# Fitting a minibinder to a bacterial VapC toxin

The binder covers a mostly helical surface of a VapC family toxin, from a bacterial type II toxin-antitoxin system. Exposed hydrophobic side chains lie there among polar and charged ones, with loops and short strands along the edge. The 74-residue minibinder meets this surface mainly through its third and fourth helices.

Target sequence: MDIVIDTSAVLAVLLNEASRNSILSNSKGMDLIAPISIDAEIGNAISSMFKRNRLVFDEALKVLSQYHLIPIRKTSLDLKESISLSKELNIYAYDAYMLYCCIKYNSPLLSLDTTLLNHAKNKGIKTIEV

Starting binder: MSLRDSIAEAFADADSEEAREFYEALVAELDAPEPDLEEIFAEYLSKSPSSPGYQILKRLWWDVIDYVIERRRQ

The predicted pose of the binder on its target:
Amino acid sequence: MDIVIDTSAVLAVLLNEASRNSILSNSKGMDLIAPISIDAEIGNAISSMFKRNRLVFDEALKVLSQYHLIPIRKTSLDLKESISLSKELNIYAYDAYMLYCCIKYNSPLLSLDTTLLNHAKNKGIKTIEV
Amino acid sequence: MSLRDSIAEAFADADSEEAREFYEALVAELDAPEPDLEEIFAEYLSKSPSSPGYQILKRLWWDVIDYVIERRRQ
Repeated sequence: MDIVIDTSAVLAVLLNEASRNSILSNSKGMDLIAPISIDAEIGNAISSMFKRNRLVFDEALKVLSQYHLIPIRKTSLDLKESISLSKELNIYAYDAYMLYCCIKYNSPLLSLDTTLLNHAKNKGIKTIEV
Repeated sequence: MSLRDSIAEAFADADSEEAREFYEALVAELDAPEPDLEEIFAEYLSKSPSSPGYQILKRLWWDVIDYVIERRRQ
């Protein structure tokens, strides 16, 4: 079964946050997918962490190395469909890429982002909350 | 459960040459003074999702991430 995993859930795993074990129980052994834009989101999140002094740079590079251990199949972006969804829901394009991926592959969203989860529910996308 | 126990379990039903090569590479790297599992994982993550190596990664990656985080020195 395919599960769309977003940036918030991936970071919770990598940074050993409280939701980590719940994400594991919902994702281990599953086919994890995400739009290719997740790589850019991970990069932005890591840079934000050392810019805000939440991590020293060497630790940030280790987080990136560990990200590469997660078997996530990256899907191409469908810009027209995603931008239409962005307009419909009044959301940023990066969130629309995630939600459209769920629609296209008929797959539930695994996320810690309550705003994104609410948009998913409004579109009839199944959600996995942790 | 130790990482070696998780590896044994993940490979328990694997009988392909690809799975044996992956197992041997992984065990050998874990014996190294500073294991570098990213390079080994990259090879099998590049394969088809239906491949034996990719299917094993789906069952194992959490335990490997836990191991890497635990061994991190600072």

All structures and outcomes here are computed from models of the interface, not measured. Each step makes one or two replacements in the reference, the best binder so far.

## Helix 3 and its neighbors on helix 4

Step 1 is L45M/D66F. Binder L45 rests on target P71, and binder D66 forms a salt bridge with target R20. The pair is predicted to weaken binding, and the starting design remains the reference. The variant has no reliable pose, so its contacts are unknown. Phenylalanine cannot form the salt bridge, a plausible cost, but methionine may also contribute.

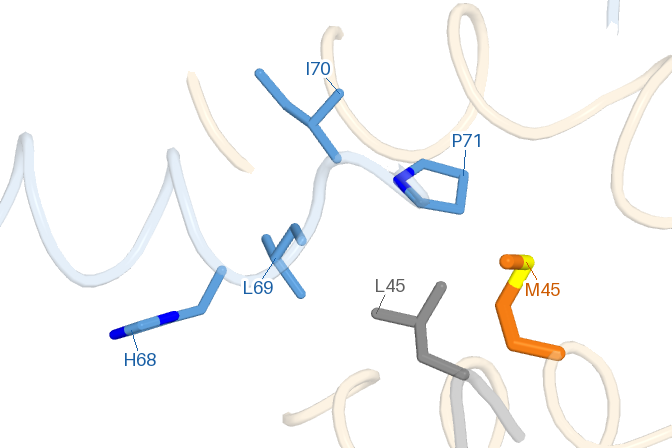
L45M near target H68, L69, I70 and P71, with the old side chain in gray, the new one in orange and target residues in blue. Here and below, any dashes link polar atoms that lie close in one sampled model; some don't hold up in repeat predictions, and the text doesn't count them.

Step 2, E38G, removes a glutamate that hydrogen-bonds to target S65 and H68 and lies against L69. Following this replacement, the modelled complex is far more stable, and the variant becomes the reference. Glycine only grazes target H68 and L69, but binder L45 gains contact with target I72 and R73, including a backbone hydrogen bond to R73. Losing the side chain probably lets helix 3 settle better, outweighing the lost bonds, among them a salt bridge from binder D63 to target K28.

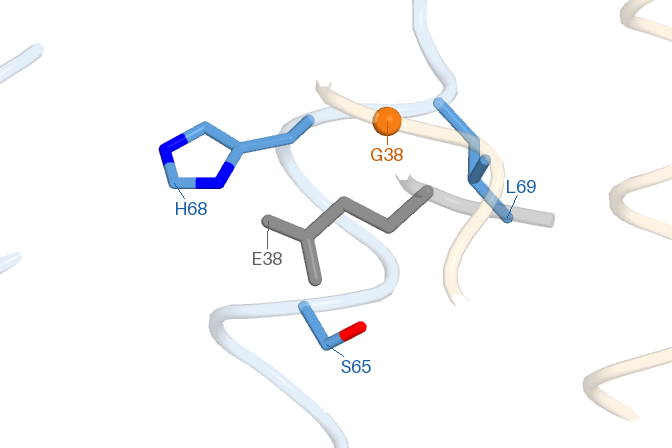
E38G beside target S65, H68 and L69.

Step 3 is L37F/V68S. Binder L37 brushes target L69, while V68 sits against target Q66 and L69. The variant is predicted to bind more favorably than the reference, so both replacements carry forward. F37 remains peripheral, but S68 hydrogen-bonds to target Q66 through side chain and backbone. A small polar residue plausibly suits that glutamine, although neither replacement is tested alone.

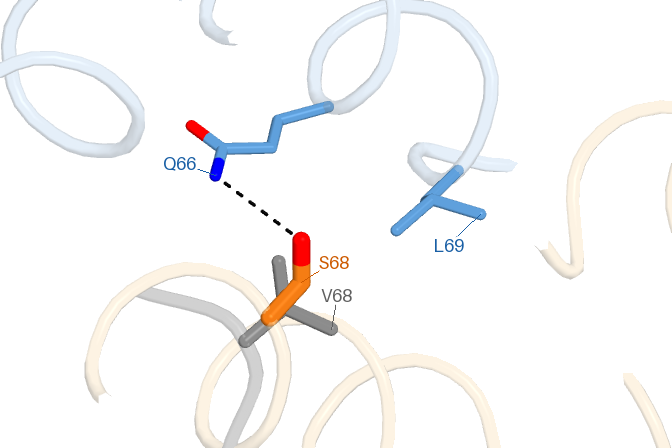
V68S beside target Q66 and L69.

## Along helix 4

Step 4, Y54W, replaces a tyrosine that hydrogen-bonds to target D31 and leans on target R73. It is predicted to weaken binding greatly and is discarded. Tryptophan contacts target P71, I72 and R73, but the D31 bond disappears, as do the backbone bonds from binder L45 and K47 to target R73. The larger ring may push the binder away from this strand.

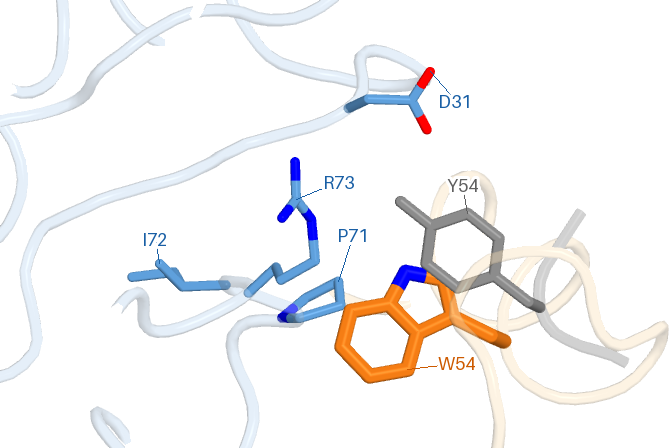
Y54W among target D31, P71, I72 and R73.

Step 5 is I65M, at an isoleucine nestled against target Q66, L69 and I70. The computed complex is less stable, so isoleucine stays. Methionine keeps those neighbors and also reaches target L14, so the contacts alone do not explain the loss. Ordering a long, flexible side chain may cost more than the extra reach returns.

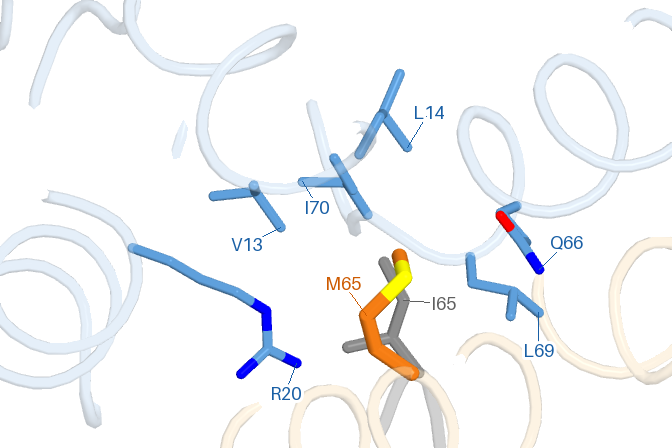
I65M among target L14, Q66, L69 and I70.

Step 6, I65L/Y67W, changes the same isoleucine along with a tyrosine that has no lasting target contact. The variant is expected to bind more favorably and becomes the reference. L65 retains target Q66, L69 and I70, W67 makes no consistent contact, and binder V64 now meets target L69. Leucine's branching may fit better, though an indirect effect of tryptophan is possible.

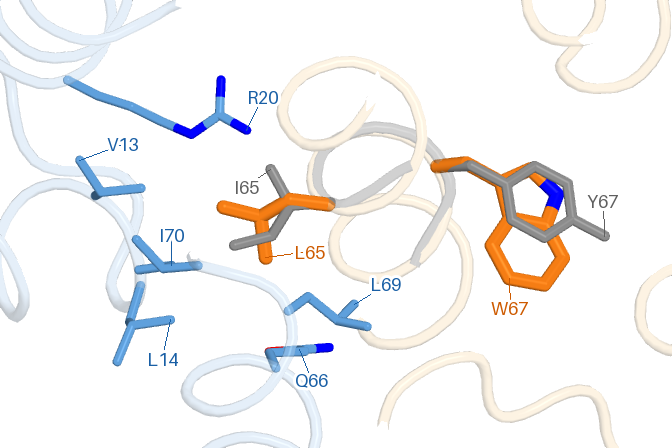
I65L/Y67W, with target Q66, L69 and I70 nearby.

Step 7 is W62I/R73D. Binder W62 lies on target L24 and K28, and binder R73 only skims target N16. The pair improves predicted binding and is kept. I62 covers the same target residues with less bulk, D73 hydrogen-bonds to target N16, and binder S68 now also presses against target Q66. A large ring seems unnecessary at position 62, but the gain could come from either replacement.

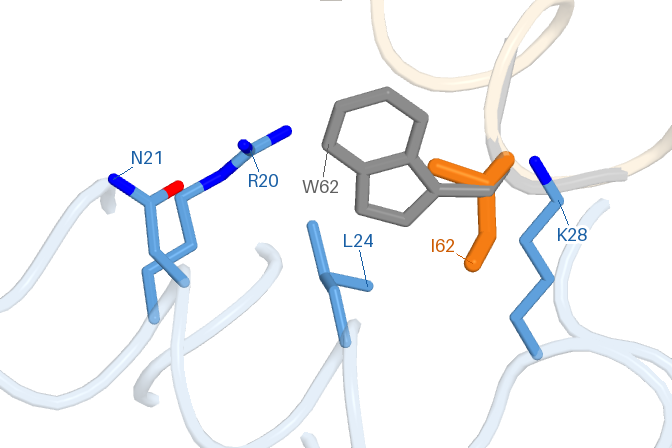
W62I beside target L24 and K28.

## The edges of the interface

Step 8 is K47Y/R72Q. The backbone of binder K47 hydrogen-bonds to target R73. Binder R72 bonds to target Q66 and the backbone of L14, and lies along target K62 and V63. The modelled complex is about equally stable, and the reference is unchanged. Y47 keeps the backbone bond, which needs no particular side chain. Q72 retains target K62 and Q66 but loses L14 and V63, and binder D73 releases target N16. New contact between binder P49 and target R73 may compensate.

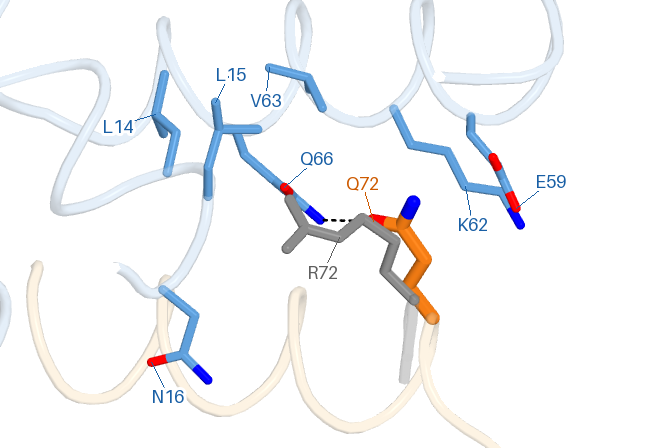
R72Q near target L14, K62, V63 and Q66.

Step 9, S48E/Y54L, alters a serine that grazes target R73 and the tyrosine spanning target D31 and R73. The variant is predicted to bind about as favorably as the reference and is not adopted. Neither new residue contacts the target consistently, and binder K47 loses its backbone bond, while binder R59 gains contact with target K28. The tyrosine's hydrogen bond thus appears dispensable, at least in this combination.

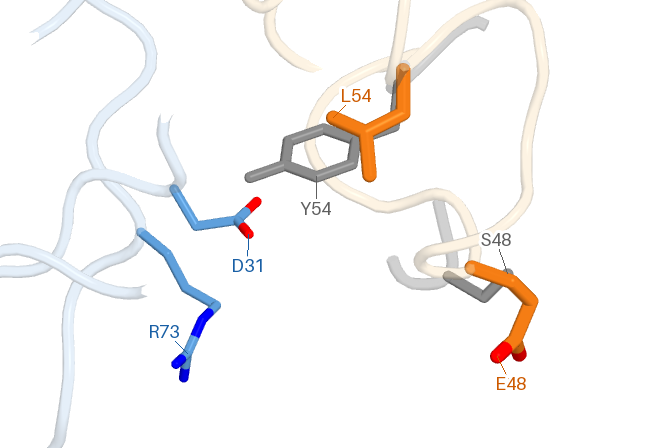
S48E/Y54L near target D31 and R73.

Step 10 is Y54D/K58L. Alongside that tyrosine, binder K58 forms a salt bridge with target D31 and a backbone hydrogen bond with target G29. The pair is predicted to weaken binding sharply and is dropped. No dependable pose emerges. Removing a positive charge and adding a negative one beside target D31 probably creates repulsion where there was attraction.

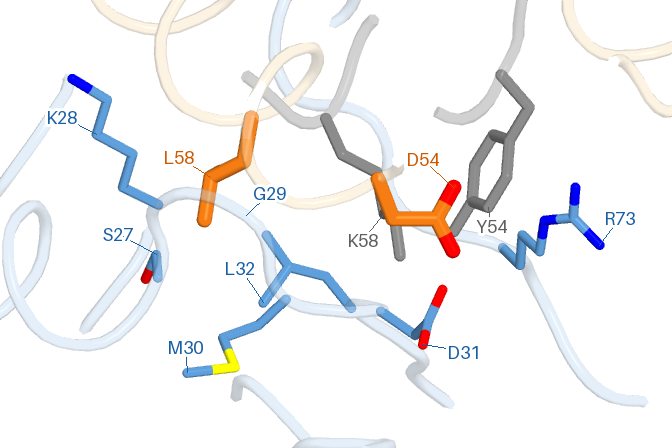
Y54D/K58L laid onto the reference's pose, near target G29, D31 and R73.

Step 11, K47W/I69K, changes the loop lysine bonded to target R73 and an isoleucine loosely bordering target V13, L14, N16, R20 and Q66. The computed complex is less stable, so the reference stands. W47 preserves the backbone bond. K69 lies against target N16, which loses its bond to binder D73, and binder R72 leaves target V63. Lysine may sit poorly near target R20 and the hydrophobic residues, though tryptophan could share the cost.

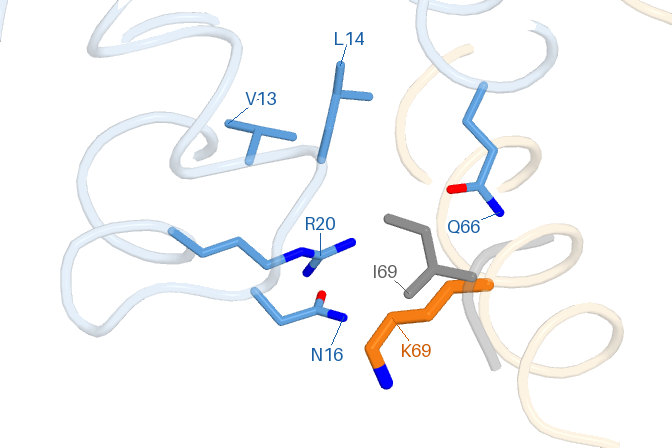
I69K near target V13, L14, N16, R20 and Q66.

## The patch around target L69, I70 and P71

Step 12 is F37L/L65V. Binder F37 brushes target L69, while L65 contacts target Q66, L69 and I70. The variant is predicted to bind less favorably than the reference and is set aside. L37 is still peripheral, and V65 reaches only target L69. The bonds to target G29 and N16 also disappear. Valine is probably too short to fill the site, although position 37 may matter too.

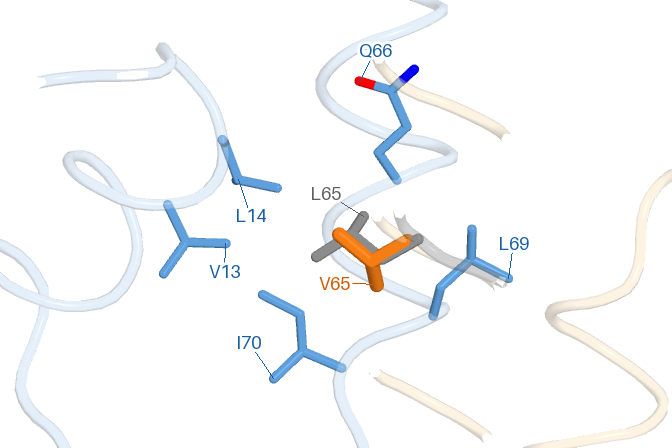
L65V among target Q66, L69 and I70.

Step 13, K47Q/L65W, replaces that leucine and the lysine whose backbone holds target R73. The pair greatly weakens predicted binding and is not retained. Q47 keeps the backbone bond. W65 extends to target V13, L14 and L24 but leaves L69, while binder K58, W61 and S68 all lose some packing. The ring probably wedges the helix out of position despite touching more residues itself.

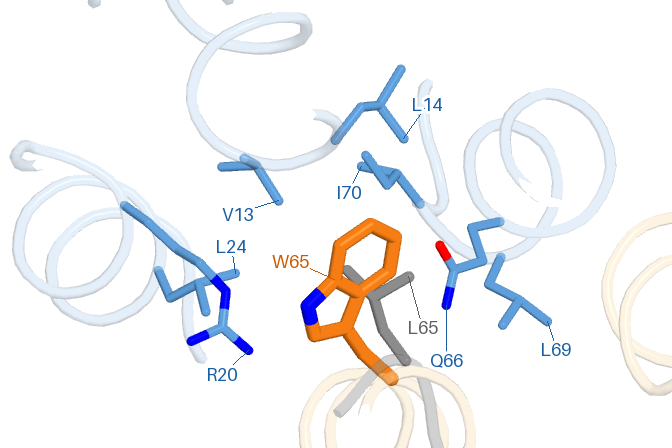
L65W among target V13, L14, L24, Q66, L69 and I70.

Step 14 is K47E/L65N, at the same loop lysine and patch-filling leucine. Following these replacements, the modelled complex is much less stable, and both are discarded. E47 maintains the backbone bond. N65 hydrogen-bonds to target R20 but gives up the packing against target Q66, L69 and I70. A polar amide is likely a poor substitute on this largely hydrophobic surface, though the charge reversal may contribute.

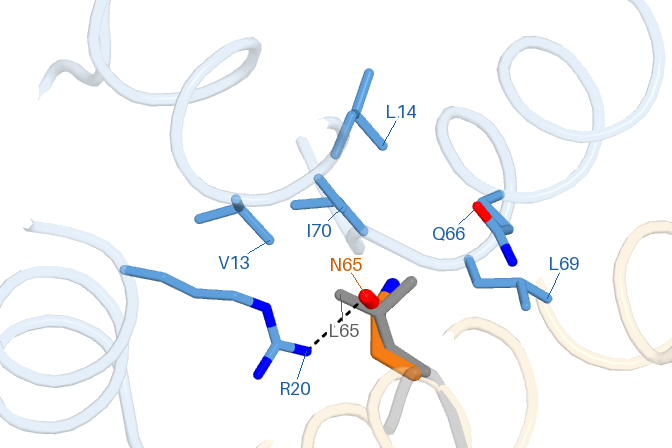
L65N near target R20, Q66, L69 and I70.

Step 15, Y54N/L57F, changes the tyrosine contacting target D31 and R73 and a leucine resting on target P71. The variant is expected to bind far less favorably, leaving the reference in place. F57 still meets target P71, but N54 hardly reaches target R73, and binder K47 loses its backbone bond. Similar losses were tolerated in step 9, so asparagine's polarity or phenylalanine's bulk may be responsible.

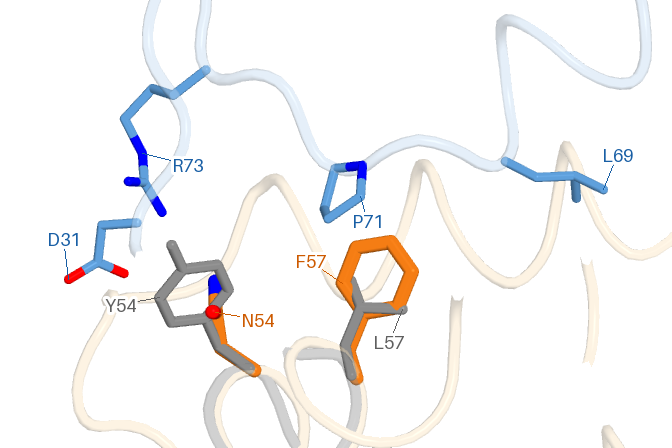
Y54N/L57F near target D31, P71 and R73.

Step 16 is K47E/W61F. Binder K47 makes its backbone bond to target R73, and W61 spans target L24, S27, I70 and P71. The pair is predicted to weaken binding severely and is dropped. E47 keeps the bond, while F61 retains only target I70 and P71. The smaller ring apparently cannot bridge both sides of the site. However, K47E also appears in step 14 and could contribute to both losses.

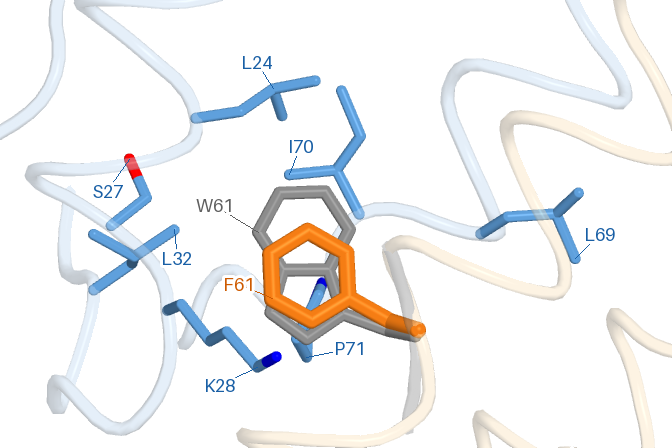
W61F among target L24, S27, I70 and P71.

## The assembled interface

The best design comes from step 7 and carries L37F/E38G/W62I/I65L/Y67W/V68S/R73D. Its modelled pose is confident, and its predicted binding is far better than that of the starting design.

Final binder: MSLRDSIAEAFADADSEEAREFYEALVAELDAPEPDFGEIFAEYLSKSPSSPGYQILKRLWIDVLDWSIERRDQ

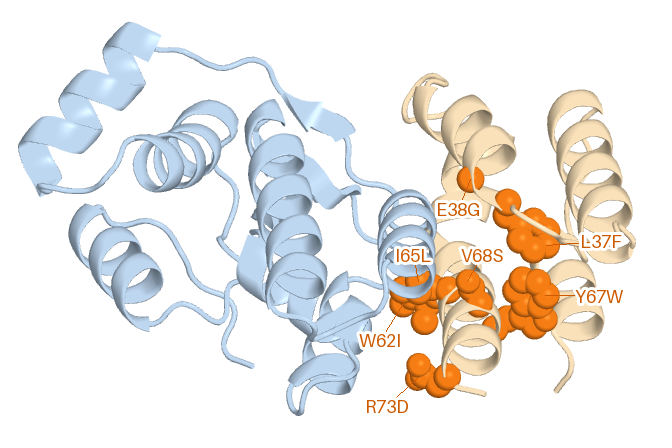
The whole final complex, with the target in pale blue, the binder in pale orange and side chains that differ from the start as orange spheres.

The predictions favor close hydrophobic coverage of target L24, L69, I70 and P71. On the binder, that means tryptophan at 61 and leucine at 65, supported by F41, L45, L57, I62 and V64. Glycine at 38 gives the clearest single gain, apparently by making room for helix 3.

Around this core, the favored design places matching polar groups: binder K58 against target D31, D66 against target R20, S68 and R72 against target Q66, and D73 against target N16. Binder positions 45 and 47 hold target R73 through their backbones. Position 54 suits tyrosine and appears to tolerate leucine.

The predictions argue against tryptophan at 54 and methionine at 65. Less certainly, because they come from paired replacements, they also disfavor short, polar or oversized residues at 65, a smaller ring at 61, small polar residues at 54, lysine at 69 and removal of either salt bridge. The fit of the whole helix seems to matter more than how many neighbors any one side chain touches.